# Mutating a minibinder against a DinB-like protein

The target was a DinB-like domain-containing protein from Flavobacteriales, and the binder was a 65-residue minibinder.

Target sequence: MTAELSYSFEVLGVTRNNVLNLLDELSYEQLIKVPEGFNNSILWNAVHNLTVQQLLCYRLSDLELSVDEKFIDPFKKGTTGKEVISEELIAEFKQVYITSIAQLREDYKMGLFKTFQEYTTSYNITLKSVEEVINFNNTHEGLHFGYMMALKKLVI

Starting binder sequence: QIDLDDLTPEERFFLRFGFPYFPERAREFFRERRAENDGESPLVNALADAMDDYVDGNGSAFSSQ

Structure prediction before any mutation:
Amino acid sequence: MTAELSYSFEVLGVTRNNVLNLLDELSYEQLIKVPEGFNNSILWNAVHNLTVQQLLCYRLSDLELSVDEKFIDPFKKGTTGKEVISEELIAEFKQVYITSIAQLREDYKMGLFKTFQEYTTSYNITLKSVEEVINFNNTHEGLHFGYMMALKKLVI
Amino acid sequence: QIDLDDLTPEERFFLRFGFPYFPERAREFFRERRAENDGESPLVNALADAMDDYVDGNGSAFSSQ
């Protein structure tokens, strides 16, 4: 694993720990609240980061996802997650959010990422490899973390 | 309904790259955006407030630099 990719994994870990710290500051009601006039909740944005990371890394590499589908389909772009969110889901998510990083690192070291379907993001950057995905995904997860800090102002 | 996709490209840029690397610059940007909107945008207002807290929470070290 290159030094650049190792750094990308460190950034992912730090960002997700920052998200977990934000989630731990809030009540269940605050986490699931969709502020008036808004489309989604703090919790949705946190799970959506996991959703997108899984789709970009594993689905575009023609691999099975490393997490349960309950964290995927209900949290894709255009969803709210309302039908599946519960205190039990949140508790499981907090564990999976971190263990999925270790799984991604292991799968990469084992050479599971052999092919990649090129994908042009809504940011108009074309991703051509899992290494590029891991790097770019950090900017996407950071963007959602910043948005979650704004939503926090609307629910406290 | 408001979500992250309603941000302008420049607002998304400062949220994606600004606050992680240049938090005081991002604070100034969202304060200016709030002023340009006359406080009428709930998302821009929340972003400006969040950036203030982010800088102040990390800003003891940054302010002393």

The site centered on a helical stretch of the target, from Thr139 to Leu154, flanked by loops bearing Gly37 to Asn39, Lys77 and Tyr123. The binder met it with its N-terminal loop and its first and third helices. All structures and binding effects here were computed, not observed. Each mutant was built on and compared with the baseline, the best design up to that point.

## Mutant 1

The binder received serine in place of Ile2, which packed against target Gly37 and Phe38, and leucine in place of Ala46, which touched target Ala150 and Leu154. After these mutations, it showed a large loss in predicted affinity and had no reliable pose. Serine may have removed useful nonpolar surface, or leucine may have crowded the helices.

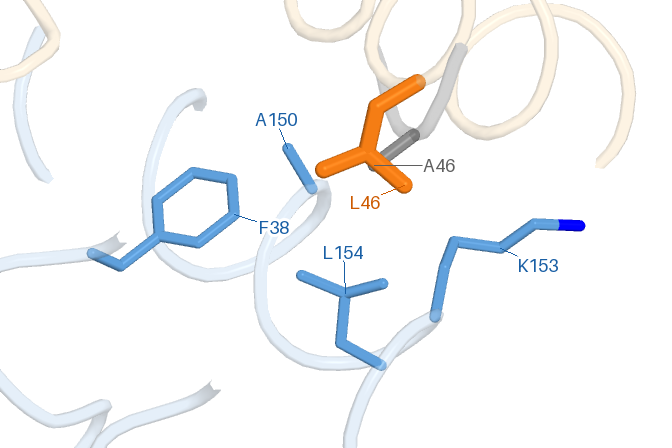
Leucine in place of Ala46 near target Phe38, Ala150 and Leu154, with the old side chain gray, the new one orange and target residues blue. In every panel, a dashed line is a polar contact in that particular model; the text goes by what most predictions agree on, which may be fewer bonds.

## Mutant 2

Proline went in place of Ile2, whose backbone hydrogen-bonded to target Gly37 and Asn39, and glutamate in place of Asp3, which also bonded to Asn39. Modelled binding was far weaker than for the baseline, and the binder's placement became uncertain. Proline lacks an amide hydrogen and could have disrupted the backbone pairing.

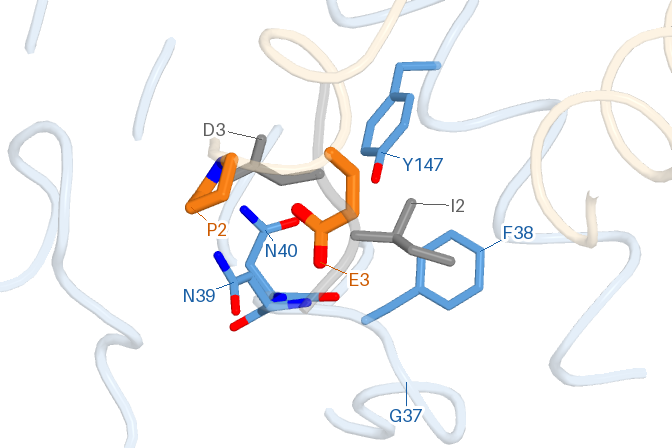
Proline in place of Ile2 and glutamate in place of Asp3, overlaid on the baseline pose near target Gly37, Phe38 and Asn39.

## Mutant 3

This mutant had isoleucine in place of Gln1, which bonded to the backbone of target Phe38, and histidine in place of Arg16, which lay against target Tyr123, Thr139 and Leu143 and hydrogen-bonded to Thr139. In the prediction, it appeared to underperform the baseline badly. Ile1 touched only Asn39. His16, probably too short, lost Tyr123 and the hydrogen bond, while binder Phe17 lost its target contacts.

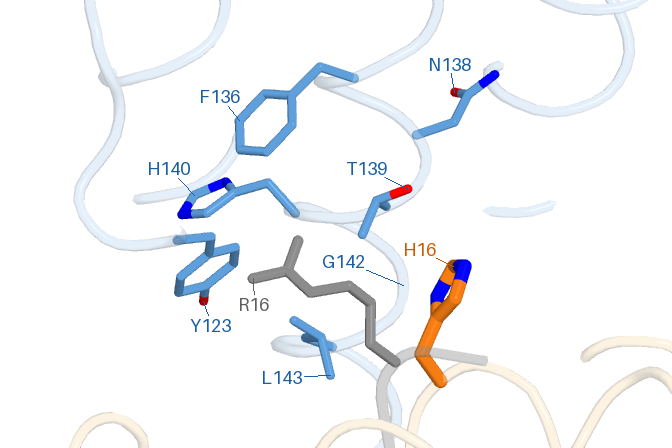
Histidine in place of Arg16, with target Tyr123, Thr139 and Leu143.

## Mutant 4

Histidine in place of Arg16 was now paired with isoleucine in place of Leu4, which rested on target Leu143, His144 and Tyr147. Predicted affinity worsened. Ile4 kept leucine's partners, whereas His16 again lost Tyr123 and the Thr139 bond, making it the likelier cause.

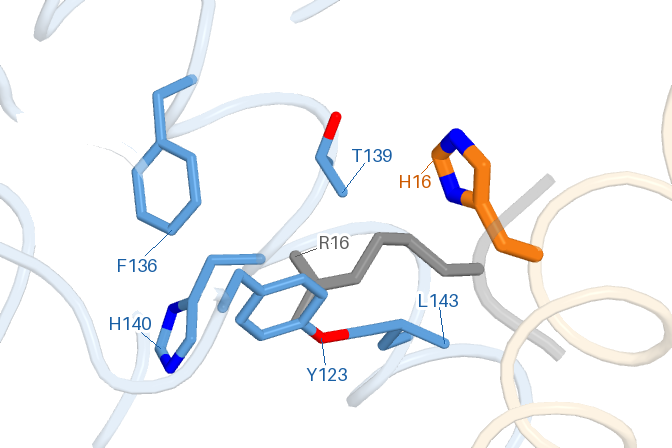
Histidine in place of Arg16, among target Tyr123, Thr139, His140 and Leu143.

## Mutant 5

Lysine was put in place of Arg16, the partner of target Thr139, and glutamate in place of Ala46, beside target Ala150 and Leu154. For computed binding, the pair was very harmful, and no dependable pose emerged. Lysine keeps the charge but lacks arginine's flat hydrogen-bonding group, and glutamate may have been costly among nonpolar neighbors.

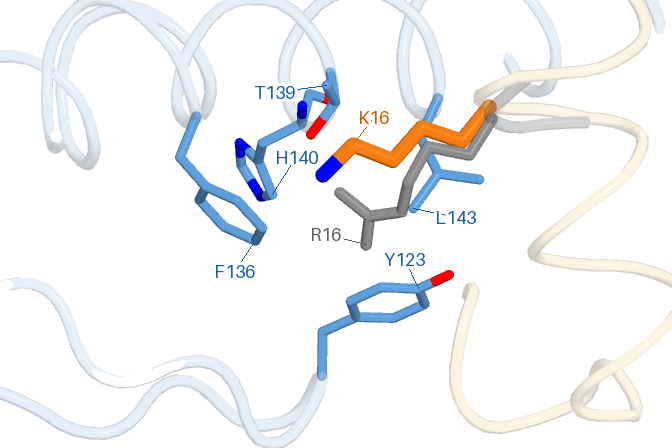
Lysine in place of Arg16, overlaid on the baseline pose near target Tyr123, Thr139 and Leu143.

## Mutant 6

The third helix took methionine in place of Ala50 and valine in place of Tyr54; both original residues touched target Met149. Once these mutations were made, the predicted interaction was undermined. Met50 also reached Ala150, but Val54, presumably too short, made no lasting contact. Farther away, binder Arg16 lost its Thr139 bond.

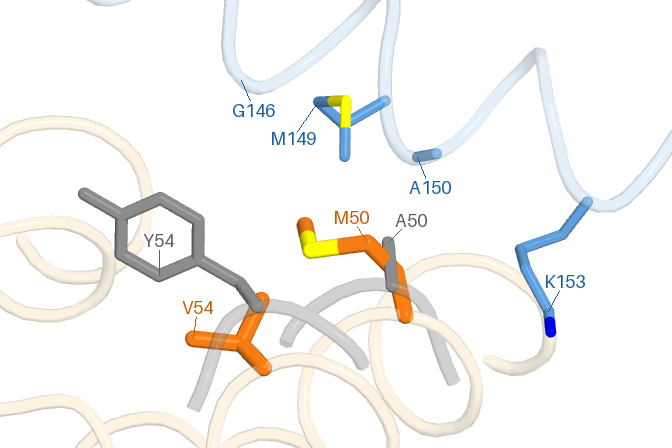
Methionine in place of Ala50 and valine in place of Tyr54, with target Met149, Ala150 and Lys153.

## Mutant 7

Isoleucine in place of Leu4, on target Leu143, His144 and Tyr147, came with lysine in place of Arg12, which only grazed Leu143. After these mutations, the binder showed a gain in predicted affinity, and both were carried into the new baseline. Ile4 kept the same partners, while Lys12 settled against Leu143, plausibly through its hydrocarbon stem. Neither was tested alone, and binder Leu15 and Pro42 slipped from target Tyr147 and Phe38, respectively, so the contacts explained the gain only partly.

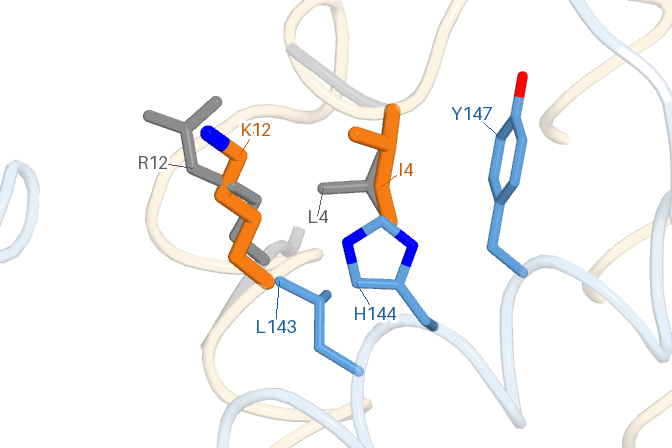
Isoleucine in place of Leu4 and lysine in place of Arg12, with target Leu143, His144 and Tyr147.

## Mutant 8

Asparagine went in place of both Ile2, paired with the target's Gly37 to Asn39 loop, and Arg16, bonded to target Thr139. Modelled binding was weaker than for the baseline. Asn2 bonded to Gly37 and Tyr147, but the original backbone pairing disappeared and binder Gln1 detached. Asn16 contacted only Leu143, bonding to its backbone. The new hydrogen bonds apparently did not repay the losses.

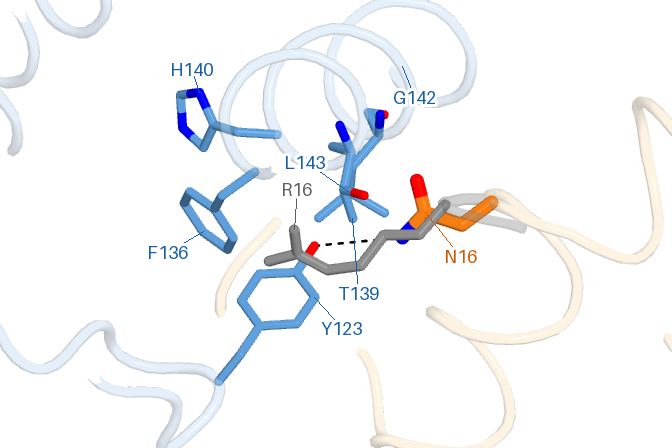
Asparagine in place of Arg16, with target Tyr123, Thr139 and Leu143.

## Mutant 9

The binder received glutamate in place of Phe19, which covered target Phe145, Gly146 and Met149, and glutamine in place of Asp53, which formed a salt bridge with target Lys153. It appeared to fall far below the baseline in predicted binding, with no trustworthy pose. Putting a charge on a nonpolar patch and removing a charge pair could each have contributed.

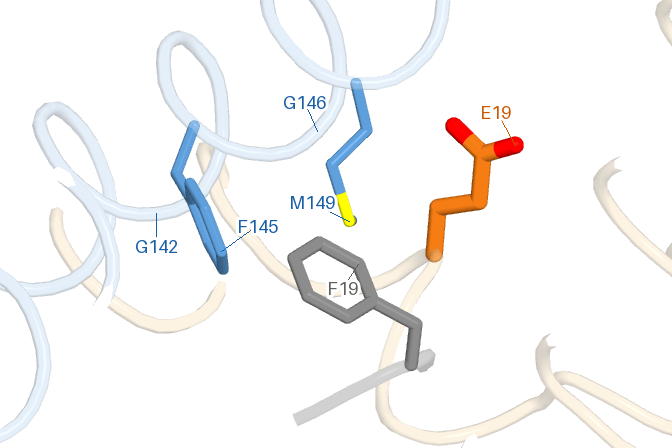
Glutamate in place of Phe19, overlaid on the baseline pose near target Phe145, Gly146 and Met149.

## Mutant 10

This mutant carried lysine in place of Leu15, which sat on target Leu143 and Gly146, and leucine in place of Phe19, over target Phe145, Gly146 and Met149. Predicted affinity worsened sharply, and the pose was unresolved. Lysine may have buried a charge, and leucine may have covered the exposed glycine backbone less well than a flat ring.

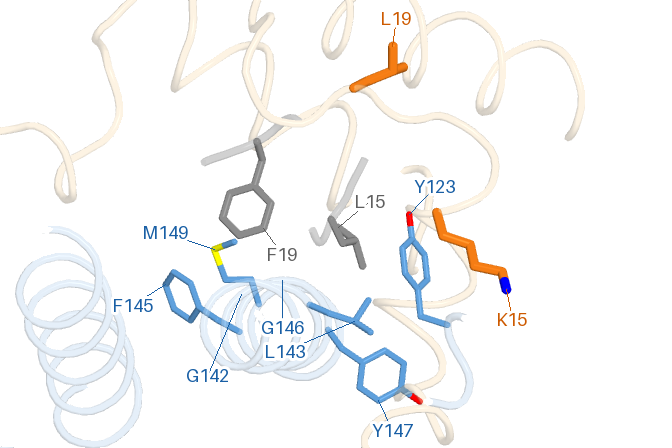
Lysine in place of Leu15 and leucine in place of Phe19, overlaid on the baseline pose near target Leu143, Gly146 and Met149.

## Mutant 11

Tyrosine went in place of Phe13, which just brushed target Tyr123, and lysine in place of Phe17, which leaned on target Thr139. For computed binding, the pair was harmful. Neither new residue held a steady contact, and binder Arg16 lost its Thr139 bond, suggesting that its neighbors had helped position it.

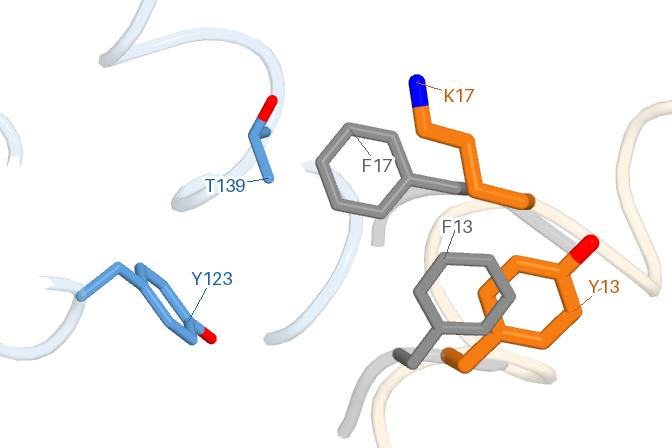
Tyrosine in place of Phe13 and lysine in place of Phe17, with target Tyr123 and Thr139.

## Mutant 12

The residues facing target Met149 changed again, with isoleucine in place of Ala50 and arginine in place of Tyr54. Once this was done, the predicted interaction was severely undermined, and no convincing pose remained. As in mutant 6, position 50 grew and position 54 lost its ring, so either crowding or lost packing could have been responsible.

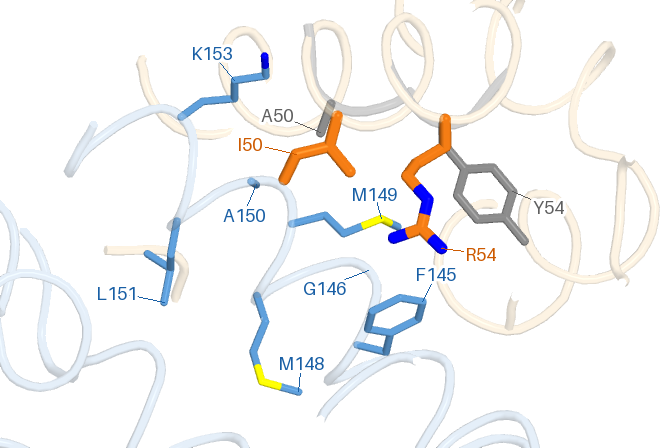
Isoleucine in place of Ala50 and arginine in place of Tyr54, overlaid on the baseline pose near target Met149, Ala150 and Lys153.

## Mutant 13

Leucine was put in place of Ile2, against target Phe38, and threonine in place of Leu47, against target Ala150. After these mutations, the binder showed a large loss in predicted affinity. Leu2 preserved the packing and backbone bonds, but Thr47 scarcely reached Ala150, and binder Phe19 left target Phe145. The smaller, more polar threonine was the likelier cause, though the modest contact changes did not explain so large a drop.

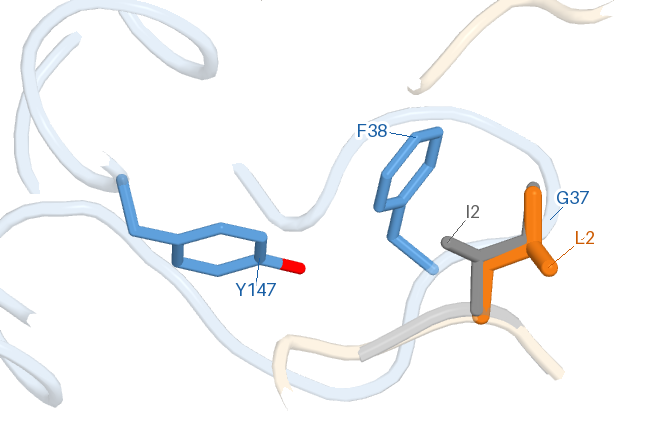
Leucine in place of Ile2, with target Gly37, Phe38 and Tyr147.

## Mutant 14

Leucine returned in place of Ile4, on target Leu143, His144 and Tyr147, alongside glutamate in place of Arg16, the partner of target Thr139. Modelled binding was far weaker than for the baseline. Both positions kept their packing partners, but Glu16 hydrogen-bonded to Tyr123 instead of Thr139. Loss of the Thr139 bond, also seen with histidine and asparagine, may have mattered, as may the reversed charge.

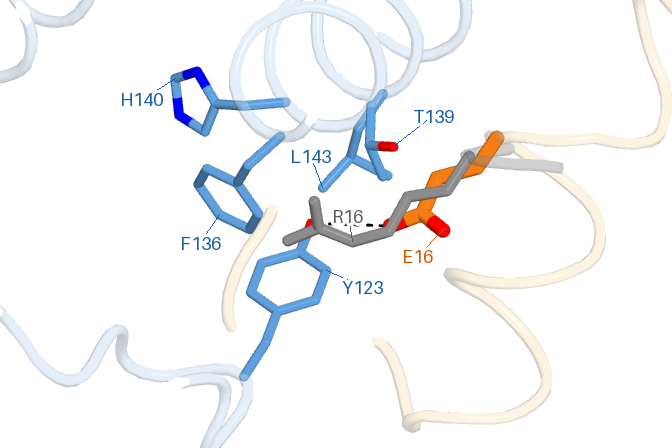
Glutamate in place of Arg16, with target Tyr123, Thr139 and Leu143.

## Mutant 15

The binder received phenylalanine in place of Leu15, on target Leu143 and Gly146, and glycine in place of Ala46, against target Ala150 and Leu154. In the prediction, it appeared to trail the baseline by a wide margin and found no clear pose. The ring may have been too bulky, while glycine removes a packing methyl group and tends to destabilize helices.

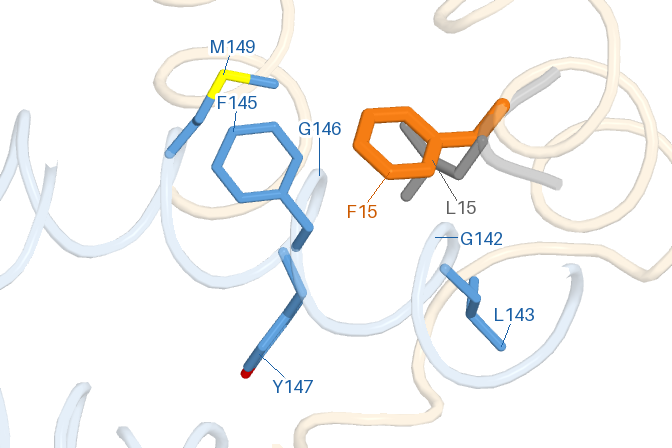
Phenylalanine in place of Leu15, overlaid on the baseline pose near target Leu143, Gly146 and Tyr147.

## Mutant 16

Serine went in place of Gln1, which touched target Gly37, Phe38 and Asn39, and tyrosine in place of Phe19, over target Phe145, Gly146 and Met149. Predicted affinity improved, and both mutations were kept. Ser1 touched only Asn39. Tyr19 retained the ring's packing, extended it to Gly142 and hydrogen-bonded to the backbone of Gly142 and Gly146. Glycines leave a helix backbone accessible, so tyrosine was the more plausible source of the gain, although it was not tested alone.

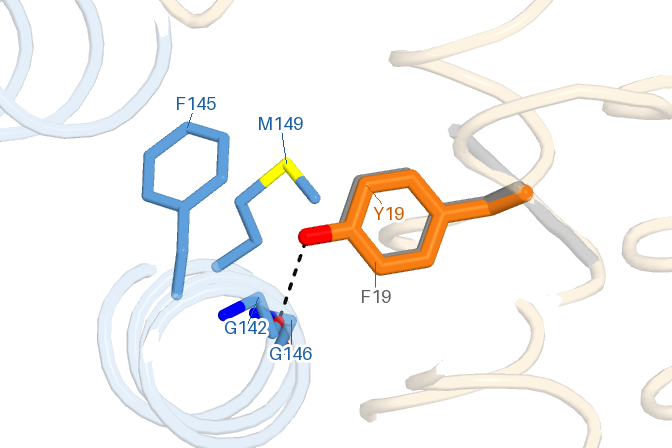
Tyrosine in place of Phe19, with target Gly142, Phe145, Gly146 and Met149.

## What the predictions favored

Mutant 16 was the best design overall, carrying Ser1, Ile4, Lys12 and Tyr19. Its interface was modelled with confidence, and its predicted binding was far better than that of the starting design.

Final binder sequence: SIDIDDLTPEEKFFLRFGYPYFPERAREFFRERRAENDGESPLVNALADAMDDYVDGNGSAFSSQ

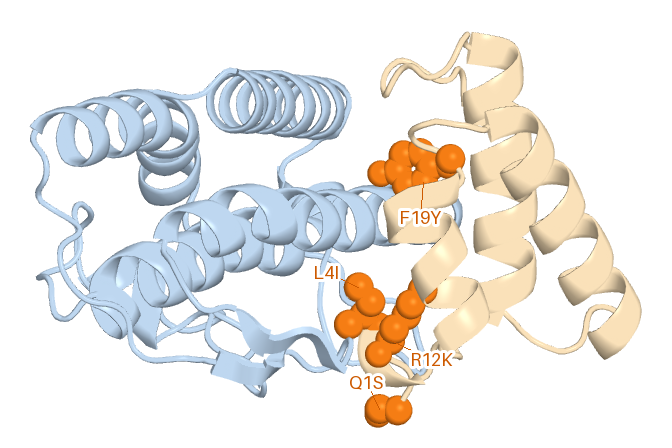
The final complex, with the target pale blue, the binder pale orange and the side chains that differ from the start as orange spheres.

Because mutations came in pairs, preferences at single positions remained inferences. Along the target's central helix, the predictions favored close nonpolar packing: binder Ile4, Lys12 and Leu15 around target Leu143, and an aromatic ring at binder position 19, preferably tyrosine, over target Gly142 and Gly146. Against target Met149, Ala150 and Leu154, they favored small alanines at binder positions 46 and 50, flanked by the larger Leu47 and Tyr54.

At the edges, the favored designs kept binder Ile2 paired with the backbone of target Gly37 and Asn39, and binder Arg16, beside Phe17, bonded to target Thr139. They also retained salt bridges from binder Asp5 and Asp53 to target Lys77 and Lys153, respectively. The predictions argued against replacing binder Ile2 or Arg16, resizing either alanine, shrinking Leu47 or Tyr54, and placing charges at positions 15, 19 or 46.